Interviewer: This site on a DUF1330 domain-containing protein mixes charged side chains, hydrophobic patches and exposed backbone on a largely helical surface. How can a nanobody satisfy all three?

The target: MPAYVISEVEILDDARADIYRTRASASIEKYGGRYIVRAAPVELIEGQRNGKRRFVIVEFPSMARAREWYGSLEYAEALKVRDGALARTLTFVEGAG

The starting nanobody: QVQLQESGGGLVQPGGSLRLSCAASGFIDDNYFMYWVRQAPEKGLEWVSTIYLKWNKTYYKDSVKGRFTVSRDNAKNTLYLQMNSLKPEDAAQYYCARRYLGRGNLDYRGQGTQVTVSS

Designer: It has to match shape and charge while replacing the hydrogen bonds those groups make with water. All structures and binding effects here are computed predictions, not laboratory measurements. Numbering is sequential along each chain, with no antibody scheme, and every swap is in the binder.

Interviewer: The first step is Gly104Thr with Asn105Ser, in CDR3. The glycine grazes target Ala76, Leu79 and Lys80, and the asparagine just reaches that lysine.

Designer: The pair is predicted to bind far worse, with no reliable pose. The loop may need glycine's small size or flexibility, but neither swap is isolated.

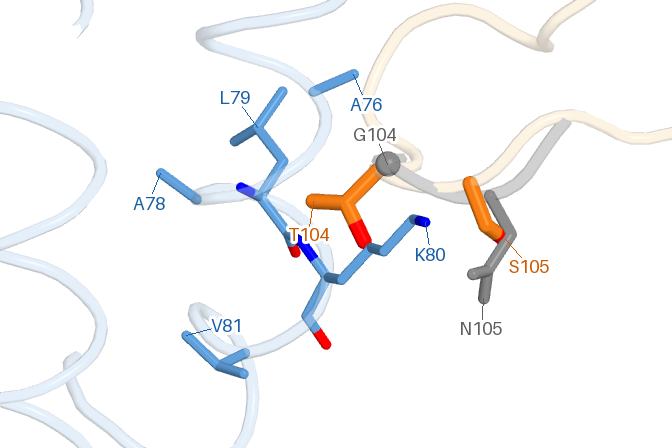
Gly104Thr and Asn105Ser overlaid on the starting pose near target Ala76, Leu79 and Lys80, with old side chains gray, new ones orange and target residues blue. Dashes in these pictures mark polar contacts in a single prediction; the description keeps to bonds found in a majority of the models.

Interviewer: What about Leu101Ile with Asn105Asp? The leucine rests on target Tyr70, while the asparagine brushes target Lys80.

Designer: Predicted affinity is higher, so this becomes the current lead. Both contacts persist, and binder Lys57 no longer sits close to the similarly charged target Arg67. Less repulsion may help, as might an acid near Lys80, but the credit cannot be divided.

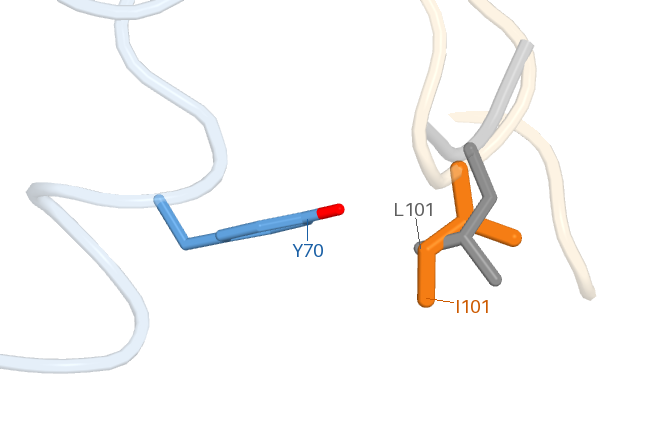
Leu101Ile beside target Tyr70.

Interviewer: Next come Asn56Gly in CDR2 and Arg103Gly in CDR3. The asparagine has no stable contact, and the arginine skims target Leu79.

Designer: The predicted effect is strongly negative. Contacts at both positions are unchanged, though a backbone hydrogen bond to target Tyr70 shifts from binder Gly102 to Ile101. Extra glycines may loosen the loops.

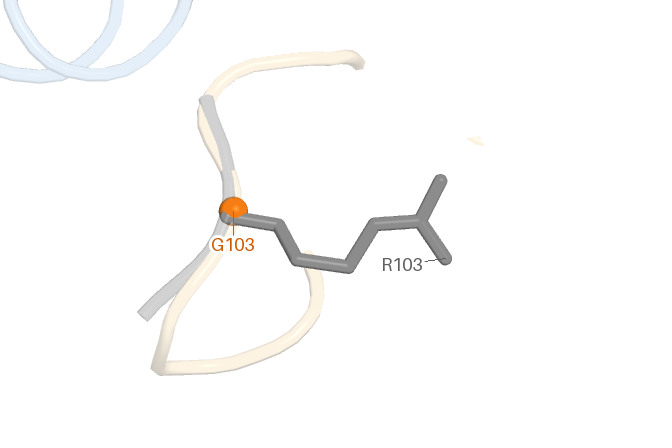
Arg103Gly, with no target residue near enough to draw.

Interviewer: And Phe33Thr with Leu106Ile? The CDR1 phenylalanine covers target Tyr70 and Gly71, and the CDR3 leucine meets target Leu73.

Designer: Predicted affinity is much lower, and no dependable pose emerges. Losing the ring or moving leucine's branch point could spoil the packing.

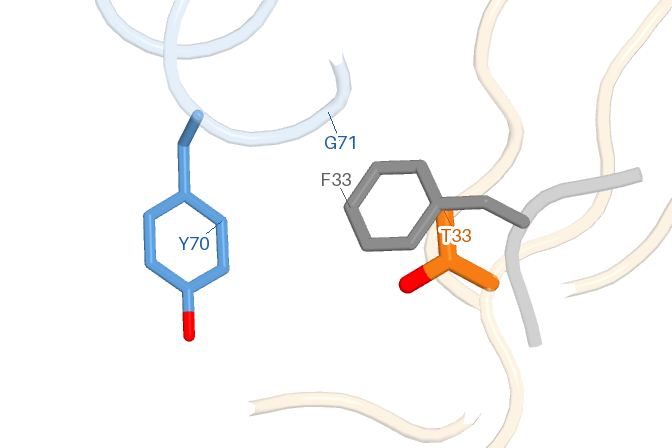
Phe33Thr beside target Tyr70 and Gly71.

Interviewer: How about Tyr59Ile with Arg99Lys? The CDR2 tyrosine lies against target Glu68. The CDR3 arginine touches target Ala76 and hydrogen-bonds to the backbone of target Tyr70.

Designer: That design is predicted to bind much worse. Both packing contacts survive, but the hydrogen bond goes. Lysine's amine probably cannot reproduce the reach and geometry of arginine's guanidinium, although the isoleucine may also contribute.

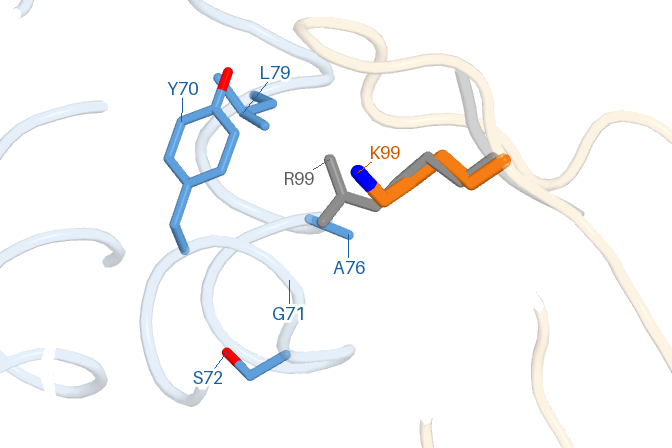
Arg99Lys near target Tyr70, Gly71 and Ala76.

Interviewer: What does Arg103Gly do alone, given arginine's faint contact with target Leu79?

Designer: It has a large negative predicted effect. The faint contact remains, so contacts don't explain this. Glycine may make CDR3 too flexible.

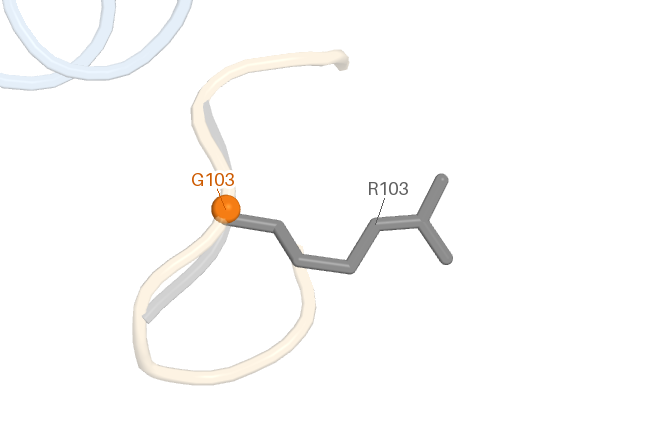
Arg103Gly alone, with no target residue in drawing range.

Interviewer: Then there is Lys57Glu in CDR2, where the lysine holds no lasting contact.

Designer: It is predicted to bind better, and joins Ile101 and Asp105 in the current lead. The glutamate nestles against target Ala64 and forms a salt bridge with target Arg67. Reversing the charge likely turns that arginine into a partner.

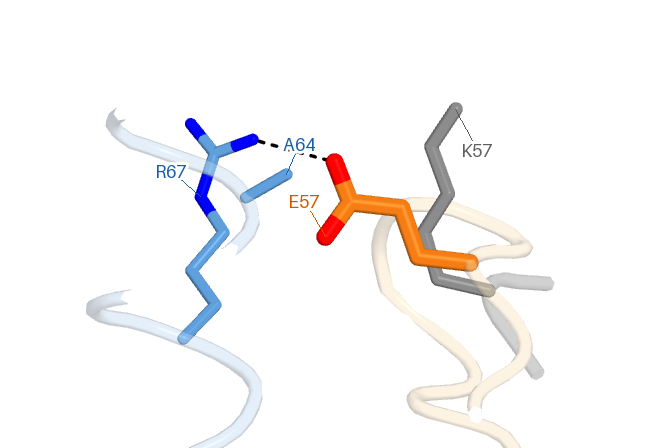
Lys57Glu beside target Ala64 and Arg67.

Interviewer: Take Arg103Lys with Leu106Ala. The arginine grazes target Leu79, and the leucine presses on target Leu73.

Designer: Predicted affinity is far lower. The lysine gains a salt bridge to target Asp83, and binder Asp105 settles against target Lys80. However, alanine loses Leu73, and binder Arg99 loses its bond to target Tyr70 and its packing against Gly71. Those losses appear to outweigh the gains.

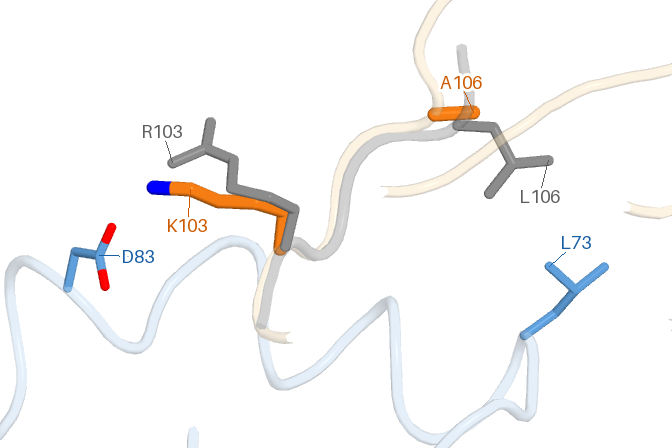
Arg103Lys and Leu106Ala with target Leu73 and Asp83.

Interviewer: What of Phe33Tyr with Arg99Tyr? The phenylalanine sits on target Tyr70 and Gly71. In the current lead, the arginine bonds to both their backbones and leans on target Gly71 and Ala76.

Designer: This pair is predicted to bind far worse and cannot be placed confidently. Tyrosine probably cannot replace arginine's hydrogen bonds, and Phe33Tyr's own effect is unknown.

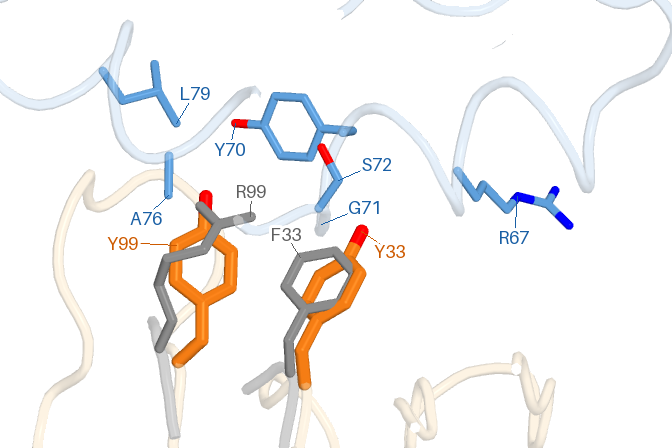
Arg99Tyr and Phe33Tyr near target Arg67, Tyr70, Gly71 and Ala76.

Interviewer: And Asn31Asp, at a CDR1 position with no regular target partner?

Designer: The predicted effect is negative. Aspartate finds no partner either, while binder Tyr52 loses contact with target Arg67, suggesting an indirect cause.

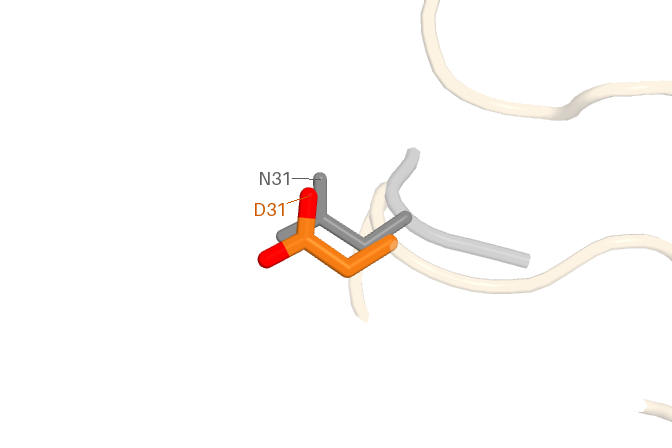
Asn31Asp, with no target residue close enough to show.

Interviewer: Arg99Val changes the side chain that engages target Tyr70, Gly71 and Ala76. What happens?

Designer: Predicted affinity is much lower. Valine makes no consistent contact, though binder Tyr35 gains packing against target Gly71. The likely cause is that a short hydrocarbon side chain cannot donate hydrogen bonds to backbone carbonyls.

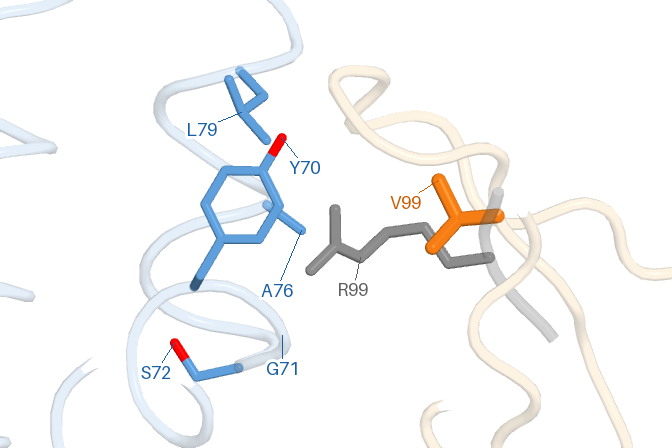
Arg99Val near target Tyr70, Gly71 and Ala76.

Interviewer: Consider Glu57Arg with Tyr59Arg. The glutamate touches target Ala64 and pairs with Arg67, while the tyrosine lies across target Arg67 and Glu68.

Designer: Together they are predicted to bind worse. Binder Arg57 forms a salt bridge with target Glu68, and binder Tyr52 gains contacts with target Glu68 and Gly71. Binder Arg59 meets target Tyr31 and Glu68, hydrogen-bonding to the former, but sits near target Arg65. Repulsion there and the lost Arg67 pairing may cost more than the new contacts return.

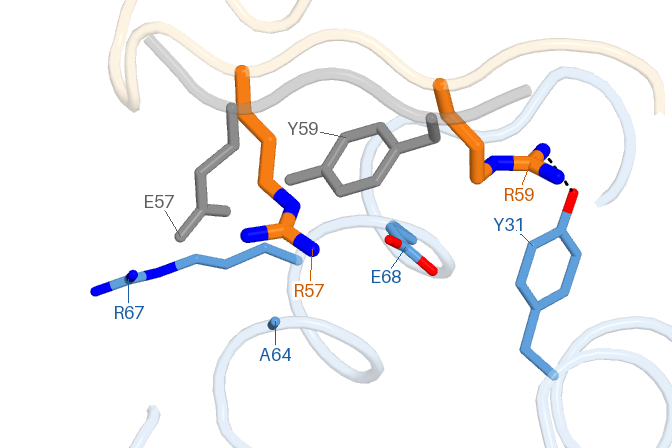
Tyr59Arg and Glu57Arg with target Tyr31, Ala64, Arg67 and Glu68.

Interviewer: What about Arg99Tyr by itself, replacing the arginine bonded to target Tyr70 and Gly71?

Designer: The predicted effect is again strongly negative, with no trustworthy pose. This swap therefore suffices without Phe33Tyr, plausibly because a rigid ring cannot present donors as arginine does.

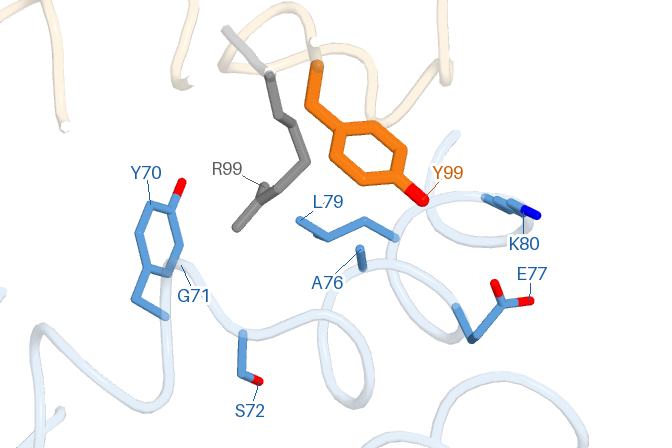
Arg99Tyr near target Tyr70, Gly71, Ala76 and Lys80.

Interviewer: And Arg99Tyr with Tyr52Asn? The arginine holds that same backbone, and the CDR2 tyrosine rests on target Arg67.

Designer: Predicted affinity is far lower, and the placement remains uncertain. Arg99Tyr could account for that, so this step says little about position 52.

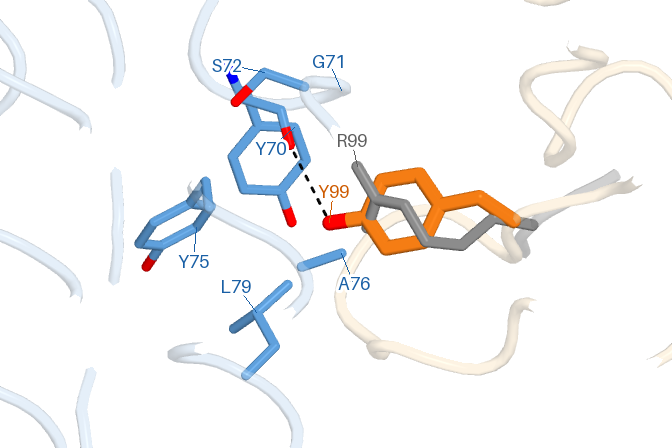
Arg99Tyr near target Tyr70, Gly71, Tyr75 and Ala76.

Interviewer: How does Gly104Met fare, where glycine lightly touches target Ala76, Leu79 and Lys80?

Designer: It is predicted to bind much worse. Methionine reaches target Leu79, Arg82 and Asp83, but binder Arg99 loses its packing against target Gly71 and Ala76. A side chain here may distort CDR3, which would also fit the threonine variant.

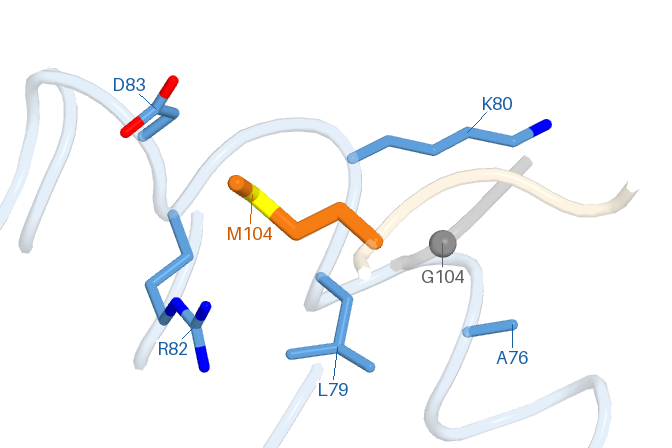
Gly104Met beside target Leu79, Arg82 and Asp83.

Interviewer: And Tyr59Gly, at the ring lying over target Arg67 and Glu68?

Designer: Predicted affinity is lower. Glycine keeps neither contact, and binder Tyr52 also leaves Arg67. The ring probably supplies packing and supports its neighbour.

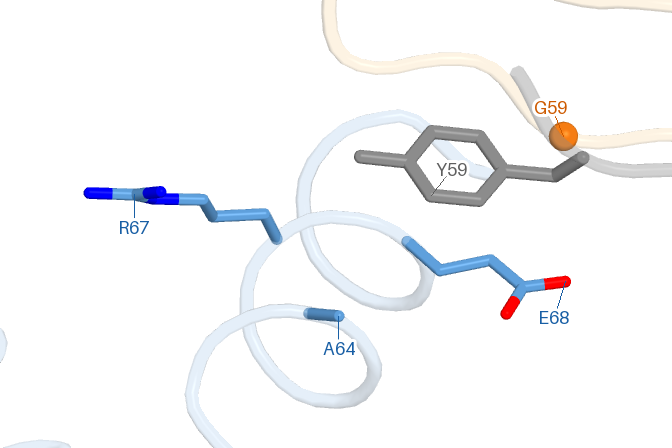
Tyr59Gly near target Ala64, Arg67 and Glu68.

Interviewer: Which design comes out best overall?

Designer: The one carrying Lys57Glu, Leu101Ile and Asn105Asp. It is predicted to bind far better than the start, with a confidently modelled interface.

Its sequence: QVQLQESGGGLVQPGGSLRLSCAASGFIDDNYFMYWVRQAPEKGLEWVSTIYLKWNETYYKDSVKGRFTVSRDNAKNTLYLQMNSLKPEDAAQYYCARRYIGRGDLDYRGQGTQVTVSS

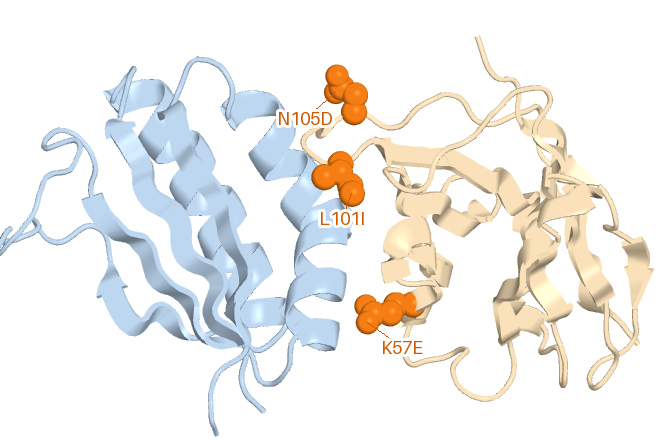
The whole complex, target pale blue and binder pale orange, with Lys57Glu, Leu101Ile and Asn105Asp as orange spheres.

Interviewer: So what does this target want from a binder?

Designer: The predictions favor hydrogen bonds to the backbone of target Tyr70 and Gly71, supplied by binder Arg99, with binder Tyr35 also reaching Gly71. The backbone of binder Gly102 adds bonds to target Tyr70 and Arg82.

Around these, they favor hydrophobic packing: binder Phe33 and Ile101 on target Tyr70, and binder Tyr35, Trp47 and Leu106 on target Leu73. Target Arg67 suits an acid at binder position 57, alongside the binder's aromatic Tyr52, Trp55 and Tyr59.

In the binder, they argue against replacing Arg99, enlarging Gly104, putting glycine at 59 or 103 or aspartate at 31, and bringing positive charge near target Arg65 and Arg67. New contacts at the edge do not appear to repay disturbing the central ones.